# Designing a minibinder for an acidic patch on a hemerythrin-like domain

A glutamate stood at the centre of this site, on a helix that also presented an aspartate, further glutamates and a leucine, with loops alongside. The target was a Campylobacterota protein containing a hemerythrin-like metal-binding domain, and the binder was a helical protein of 93 residues.

Target sequence: MEFYMIELNTIPLVPIDSMNETHLEEVEIINTLLTQLQAKADFVVISKTFEELLEHMQEHFATEEKMMQDAHYPSFRMHKADHDKVLNETRYAEMEWRNRKEIDALKAYFEEEILTWLDQHIKAMDTPMADFLGTKHARYGL

Starting binder: MDAVRLLYELVKRGELERAYRARRRIERTGLAGYSPEDLERFRREFLRYLVYLRRLAKRGGTVEEARRELESSEFSDLFKVIVRRHVARVLAQ

In silico complex, binder last:
Amino acid sequence: MEFYMIELNTIPLVPIDSMNETHLEEVEIINTLLTQLQAKADFVVISKTFEELLEHMQEHFATEEKMMQDAHYPSFRMHKADHDKVLNETRYAEMEWRNRKEIDALKAYFEEEILTWLDQHIKAMDTPMADFLGTKHARYGL
Amino acid sequence: MDAVRLLYELVKRGELERAYRARRRIERTGLAGYSPEDLERFRREFLRYLVYLRRLAKRGGTVEEARRELESSEFSDLFKVIVRRHVARVLAQ
């Protein structure tokens, strides 16, 4: 079975370009991390990419949450709760990585949990958000 | 006209919304007769190139690096032609 990576052409697109750019950038960081894990790269290299990913996720979610707050998006709390849950789970995975240095466990976590979460989150939560913002704020609908 | 320099200057100034609008204008005013699949490929590659340019700007990269990336095998010949033919045109508007 071939090593799994997200094809950039398969990321769901939403009607807000800045959200699509952020999602694409995040998948590129995840794919870099998965490549490093598959190649059994040095602990410091993998850990630096993981730190970069966490920083990107935090900014990604904060930006979407501010957009939702500014627009008084009705489902803001549910959307933020999903952000908080995955961010907490990913921070826990980073702590386990630093403690155990188990490449296969970290690789499985991203392949089985994070990639699935991202696809489902974009489809179920980001798409309705982007639709709402596009109809309410013309600049976001570009 | 140097499409790469124009895009990279926008990115360095943080004017990403202008770049997004330019892409939309290219699709609206320059890509008649292209298949839906080609339009989707252009849209995705334009977003990928902008992500690259943003990361390049953060590390202080040069327009020559940006140009080499556009000409690389990471981007389809279709994308290269569209960027070279239309980006400067729509940004002048």
């Amino acid at each position: 079975m071939e090593f799994y990576m997200i094809e950039l052409n398969t990321i769901p697109l939403v009607p807000i370009d800045s959200m699509n750019e952020t999602h694409l950038e995040e998948v590129e960081i995840i794919n870099t991390l998965l490549t490093q894990l598959q190649a059994k790269a040095d602990f410091v290299v993998i850990s630096k990419t993981f730190e970069e990913l966490l920083e990107h996720m935090q900014e990604h979610f904060a930006t979407e949450e501010k957009m939702m707050q500014d627009a008084h998006y009705p489902s803001f709390r549910m959307h933020k709760a999903d952000h908080d849950k995955v961010l907490n789970e990913t921070r826990y995975a980073e702590m386990e990585w630093r403690n155990r240095k188990e490449i296969d466990a970290l690789k499985a976590y991203f392949e089985e949990e994070i990639l699935t979460w991202l696809d489902q989150h974009i489809k179920a939560m980001d798409t309705p958000m982007a639709d709402f913002l596009g109809t309410k704020h013309a600049r976001y609908g570009l | 006209m140097d499409a790469v320099r124009l895009l990279y200057e926008l990115v360095k100034r943080g004017e990403l919304e202008r770049a997004y609008r330019a892409r939309r204008r290219i699709e609206r005013t320059g890509l008649a007769g292209y298949s839906p699949e080609d339009l989707e490929r252009f849209r995705r590659e334009f977003l990928r190139y902008l992500v690259y340019l943003r990361r390049l700007a953060k590390r202080g990269g040069t327009v020559e690096e940006a140009r080499r990336e556009l000409e690389s095998s990471e981007f389809s010949d279709l994308f290269k032609v569209i960027v070279r033919r239309h980006v400067a045109r729509v940004l002048a508007q």

None of these binders was made or assayed, so all structures and binding effects are predictions. Each candidate added mutations to the working design, the best binder up to that point, and was compared with it.

## The centre and rim of the site

The first candidate, Leu47Gly, removed a side chain on binder helix 3 that rested against target Asn20 and Leu24. The complex was predicted to be looser, and the mutation was dropped. No reliable bound arrangement emerged. Glycine probably left a gap at the interface, and it also tends to destabilize helices.

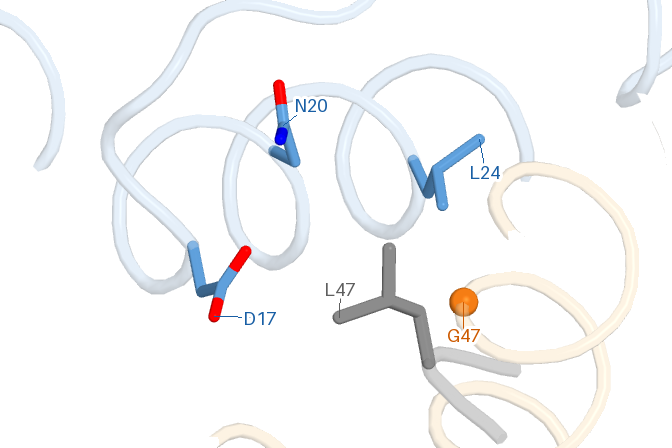
Leu47Gly beside target Asp17, Asn20 and Leu24, with the old side chain gray, the new one orange and target residues blue. In every panel, a dashed line is a polar contact in that particular model; only those that persist from model to model count as bonds in the text.

Arg24Gln changed a helix 2 arginine that formed a salt bridge with target Asp17 and touched target Leu142. It yielded a binder of about the same computed strength and was not kept. Glutamine retained only the Leu142 contact. The bridge may have been dispensable because binder Arg23 also paired with Asp17.

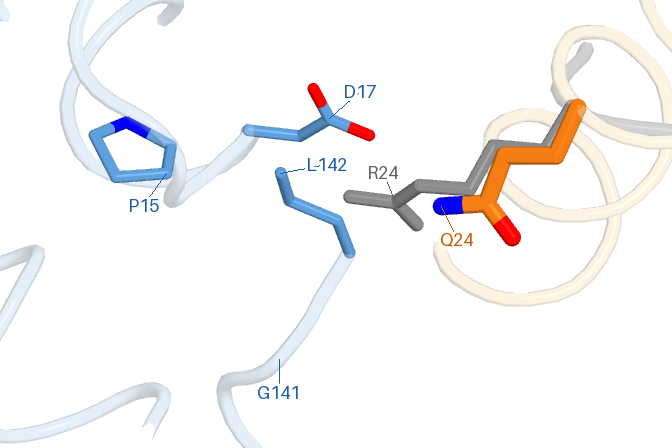
Arg24Gln with target Pro15, Asp17, Gly141 and Leu142.

Leu16Met and Ala88Leu came together. Leu16, on helix 2, only grazed target Glu21, while Ala88, on helix 5, had no lasting target contact. The pair boosted predicted binding, and both entered the working design. The contacts were essentially unchanged, so they neither explained the gain nor showed which mutation produced it.

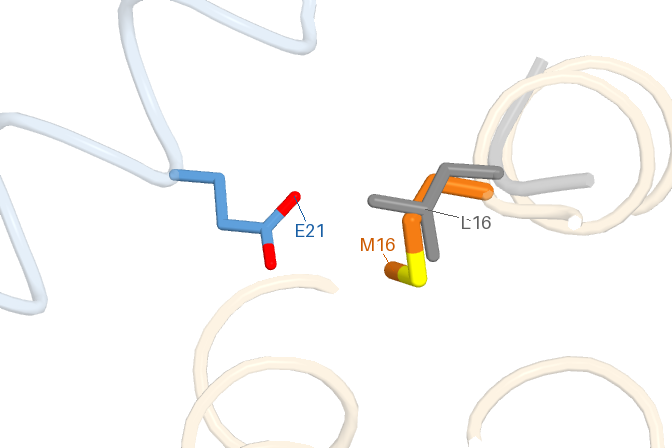
Leu16Met near target Glu21.

## The glutamates facing helix 3

Arg55Val replaced an arginine that formed a salt bridge with target Glu28. The modelled complex weakened, so arginine stayed. The variant could not be placed on the target with confidence. Valine is short, uncharged and poorly suited to helices, any of which could have mattered.

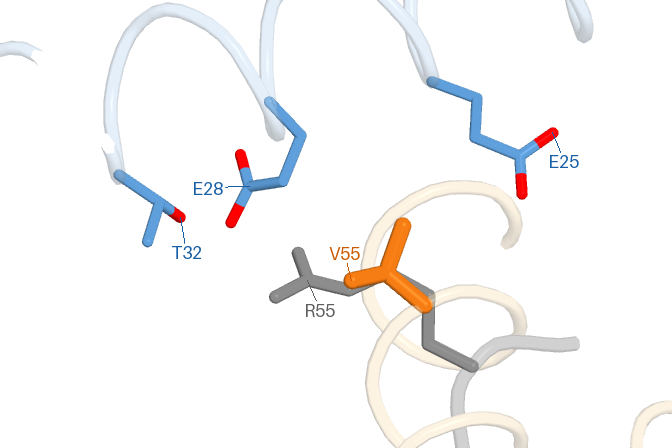
Arg55Val with target Glu25, Glu28 and Thr32.

Arg54Tyr altered the neighbouring arginine, which lay against target Glu21 and formed salt bridges with it and with target Glu25. This variant was expected to bind far more weakly and was rejected. Its placement was also uncertain. A neutral ring probably could not replace a flexible cation among these carboxylates.

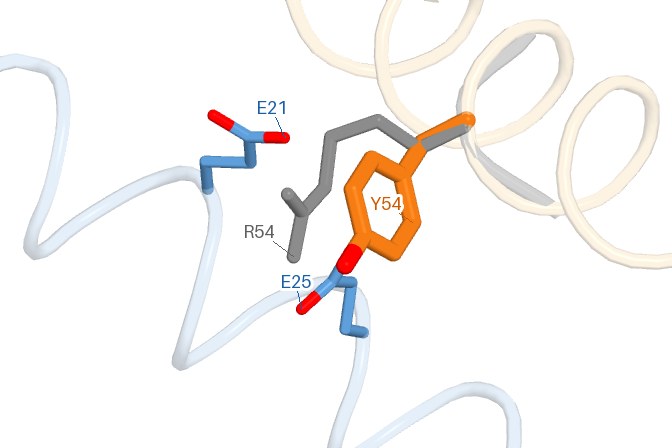
Arg54Tyr, laid onto the earlier design's pose, with target Glu21 and Glu25.

## From helix 2 to the target's leucines and loop

Tyr20Arg exchanged a helix 2 tyrosine that touched target Asp17 and Ser18 and hydrogen-bonded to target Glu21. The predicted complex was tighter, and the mutation was carried forward. Arginine kept the Asp17 and Ser18 contacts and made a salt bridge with Glu21, although binder Arg54 stopped packing on that glutamate. A charged partner apparently suited Glu21 better than a neutral hydrogen bond did.

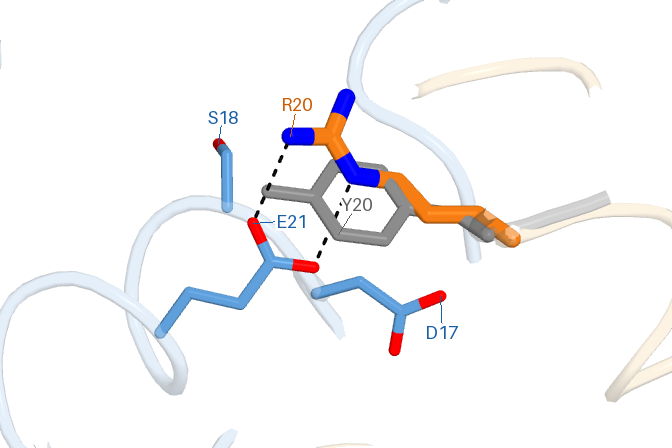
Tyr20Arg with target Asp17, Ser18 and Glu21.

The next candidate combined Ala19Leu, at a helix 2 position with no persistent target contact, and Arg48Ile, where the helix 3 arginine then leaned on target Leu8. It yielded a tighter binder in the model, and both mutations were kept. Leu19 stayed off the target, while Ile48 reached target Leu8 and Leu24. A nonpolar side chain plausibly fitted these leucines better, but neither mutation was tried alone.

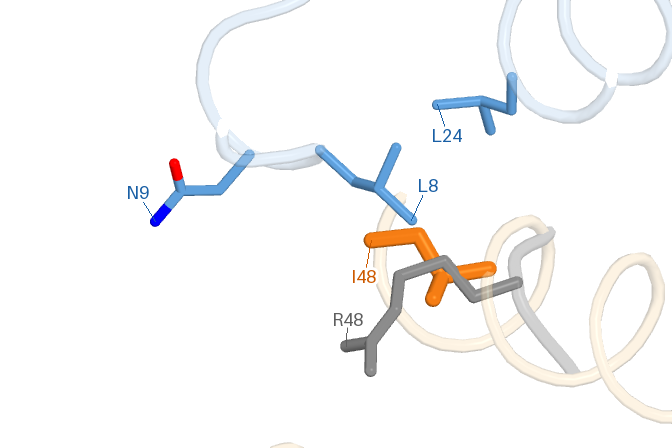
Arg48Ile with target Leu8, Asn9 and Leu24.

Arg44Ser shortened a helix 3 arginine that hydrogen-bonded to the backbone of target Leu8, Asn9 and Ile11 and lay against target Asn9 and Leu13. It reduced predicted binding and was discarded. Serine merely brushed Asn9 and Leu13, and binder Leu47 lost contact with target Asn20. Arginine's length and hydrogen-bond donors were probably needed to reach the backbone carbonyls.

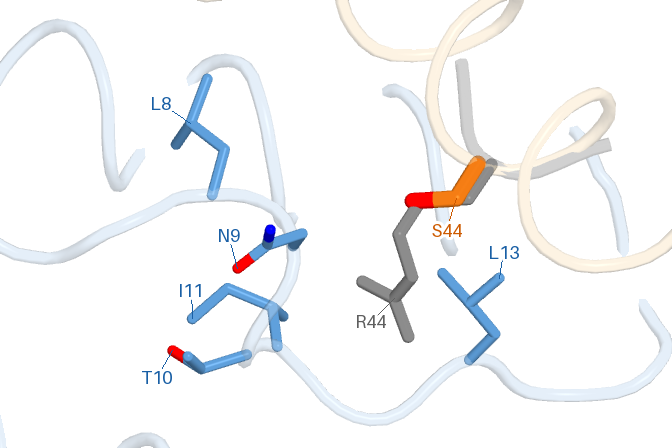
Arg44Ser with target Leu8, Asn9, Thr10, Ile11 and Leu13.

Ile48Trp and Arg54Ser were introduced together. Ile48 sat against target Leu8 and Leu24, and Arg54 formed a salt bridge with target Glu25. The computed complex weakened greatly, and neither was kept. Tryptophan still met both leucines, but serine held no target contact, and binder Arg44 lost its hydrogen bond to target Asn9. The result resembled that of Arg54Tyr, suggesting that the lost charge mattered, although the bulky tryptophan may have contributed.

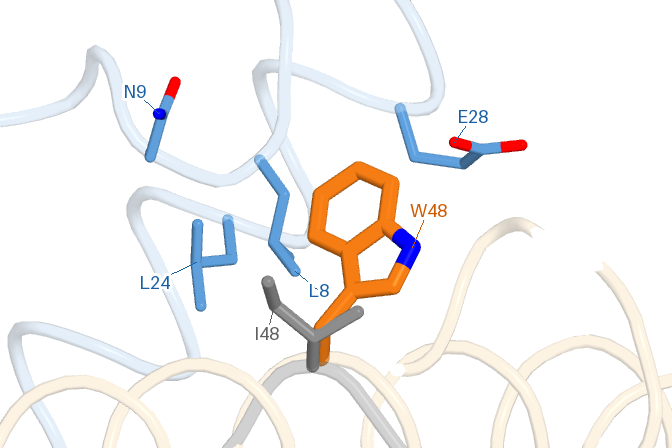
Ile48Trp with target Leu8, Asn9, Leu24 and Glu28.

## Outlying positions and the surroundings of target Asp17

Arg89Lys affected a helix 5 residue with no regular target contact. The variant was expected to bind about as tightly, and the working design stood. Lysine also stayed off the target, and an exchange that preserved the charge there presumably changed little.

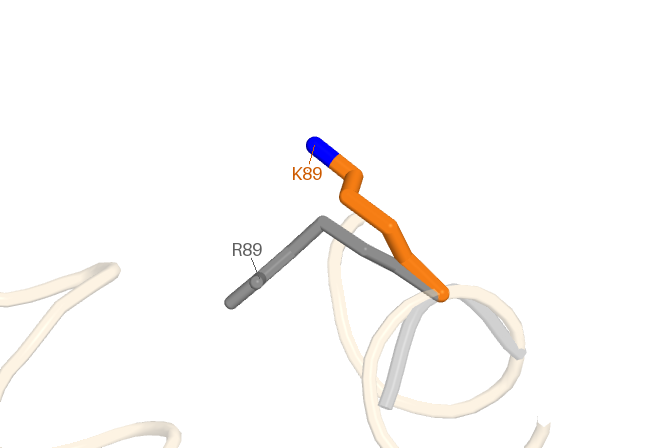
Arg89Lys, with no target residue close enough to draw.

Tyr49Phe removed a hydroxyl from a helix 3 residue that had no sustained contact with the target. The complex was predicted to be tighter, so phenylalanine was adopted. It made no lasting target contact either, leaving the gain unexplained by the interface. Better packing within the binder was one possibility.

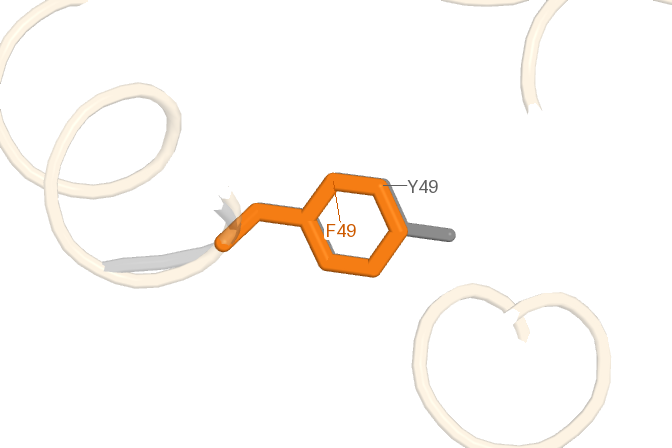
Tyr49Phe, with no target residue near enough to show.

Arg20His was paired with Lys58Tyr. Arg20 touched target Ser18 and formed a salt bridge with target Glu21, whereas Lys58, on helix 3, then had no stable target contact. The pair yielded a looser binder in the model and was set aside. Histidine touched target Asp17 and Glu21, with a hydrogen bond to Glu21 replacing the bridge, while Tyr58 stayed clear.

Elsewhere, binder Met16 gained contact with target Glu21, and binder Arg24 bridged to target Asp17. However, binder Leu47 lost both those partners, and binder Ile48 lost target Leu24. Mostly neutral histidine may have shared tyrosine's limitation at position 20, but its effect could not be separated from that of Lys58Tyr.

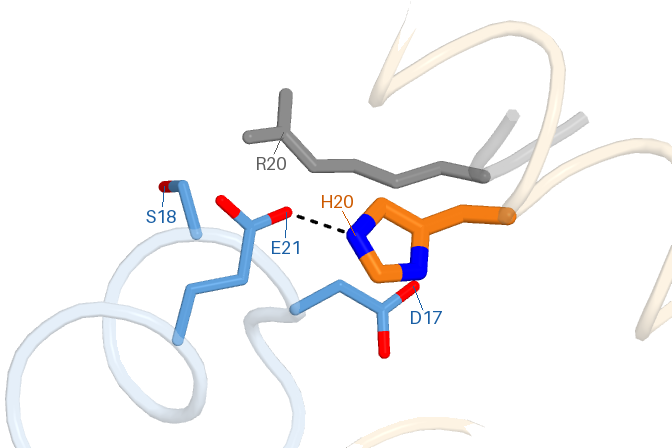
Arg20His with target Asp17, Ser18 and Glu21.

Gly30Ala added a methyl group at a helix 2 position that did not consistently touch the target. It left predicted binding about the same and was not retained. Alanine stayed off the target too, and a contact gained between binder Arg20 and target Asp17 brought no evident benefit.

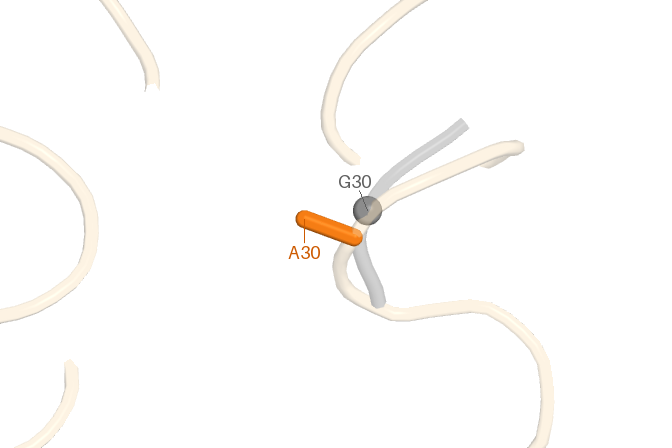
Gly30Ala, with no target residue within drawing range.

Arg23Lys changed a helix 2 residue that formed a salt bridge with target Asp17. The modelled complex weakened, so arginine remained. Lysine kept the bridge, but binder Arg43 lost its own bridge to Asp17 and its hydrogen bond to the backbone of target Val14. Binder Leu47 also lost target Asn20. Arginine's broad guanidinium group may have organized this network in a way that charge alone could not.

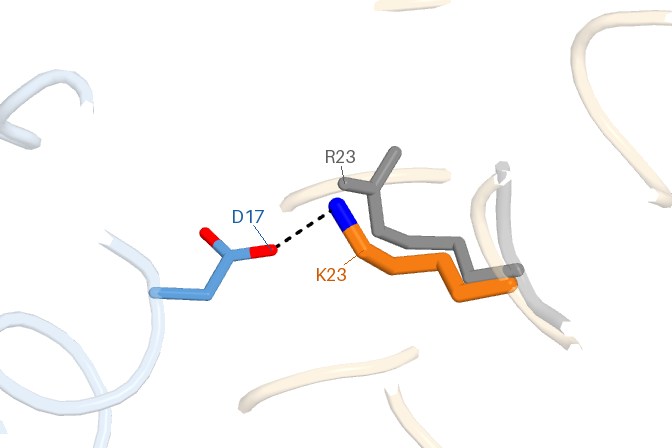
Arg23Lys with target Asp17.

## Helices 4 and 5

Glu69Ile replaced a helix 4 glutamate that had no enduring target contact. The variant was expected to bind more tightly and became the working design. Isoleucine did not engage the target, but binder Ile48 gained contact with target Asn9, and binder Tyr52 with target Leu8 and Glu28. Binder Arg55 stopped packing on Glu28. The effect was probably indirect, through a shift of helix 3 or reduced repulsion from the acidic target.

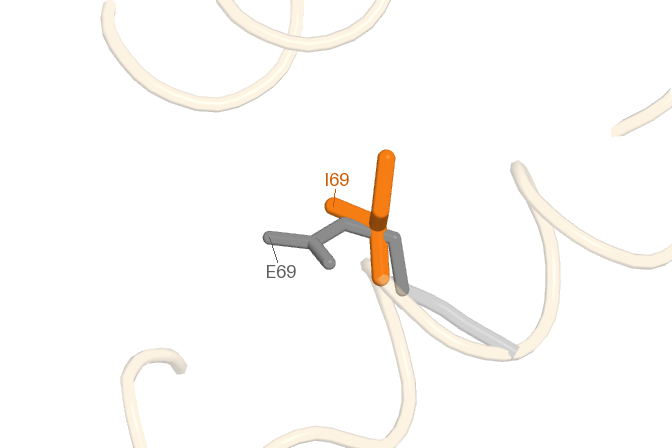
Glu69Ile, with no target residue close enough to appear.

Val83Ile enlarged a helix 5 residue that also lacked a regular target contact. The predicted complex was about as tight as before, and valine was kept. Isoleucine remained off the interface, where an extra methylene was apparently tolerated.

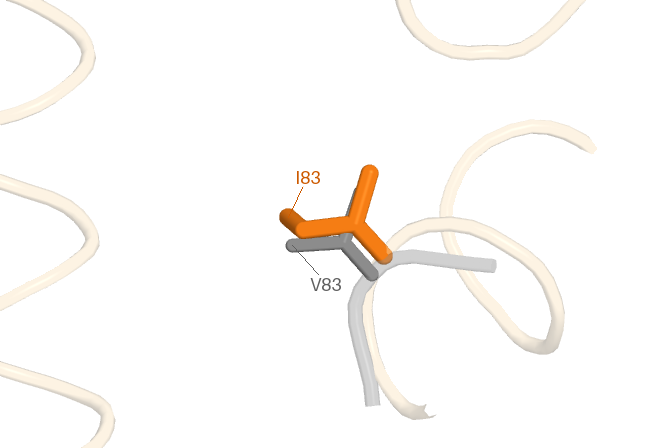
Val83Ile, with no target residue nearby to draw.

## What this target wants from a binder

The best design carried Leu16Met, Ala19Leu, Tyr20Arg, Arg48Ile, Tyr49Phe, Glu69Ile and Ala88Leu. It was predicted to bind far better than the starting binder, with a confidently modelled interface.

Best design: MDAVRLLYELVKRGEMERLRRARRRIERTGLAGYSPEDLERFRREFLIFLVYLRRLAKRGGTVEEARRILESSEFSDLFKVIVRRHVLRVLAQ

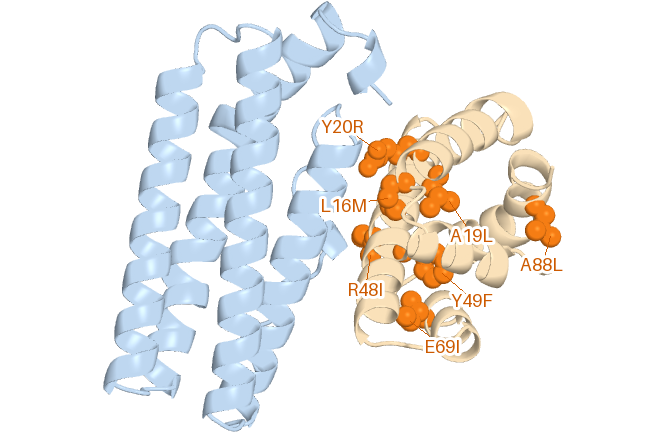
The whole final complex, with the target pale blue, the binder pale orange and side chains that differ from the start as orange spheres.

The predictions favored arginines facing the target's acidic residues. In the best design, binder Arg20 paired with target Glu21, binder Arg23 and Arg43 with target Asp17, and binder Arg54, Arg55 and Lys58 with target Glu25. Arg55 also reached target Glu52, and binder Arg44 held the backbone of target Asn9 and Ile11.

Within this charged border, the predictions favored nonpolar packing. Binder Leu47 covered target Leu13, Asp17, Asn20 and Glu21, while binder Ile48, Val51 and Tyr52 together covered target Leu8 and Leu24. Some more hydrophobic residues away from the interface also accompanied gains, for uncertain reasons.

The predictions argued against stripping the side chain from binder position 47, shortening Arg44, substituting lysine at 23, or giving up the positive charge at 55, probably 20, and above all 54. Binder position 24, by contrast, tolerated the loss of its charge.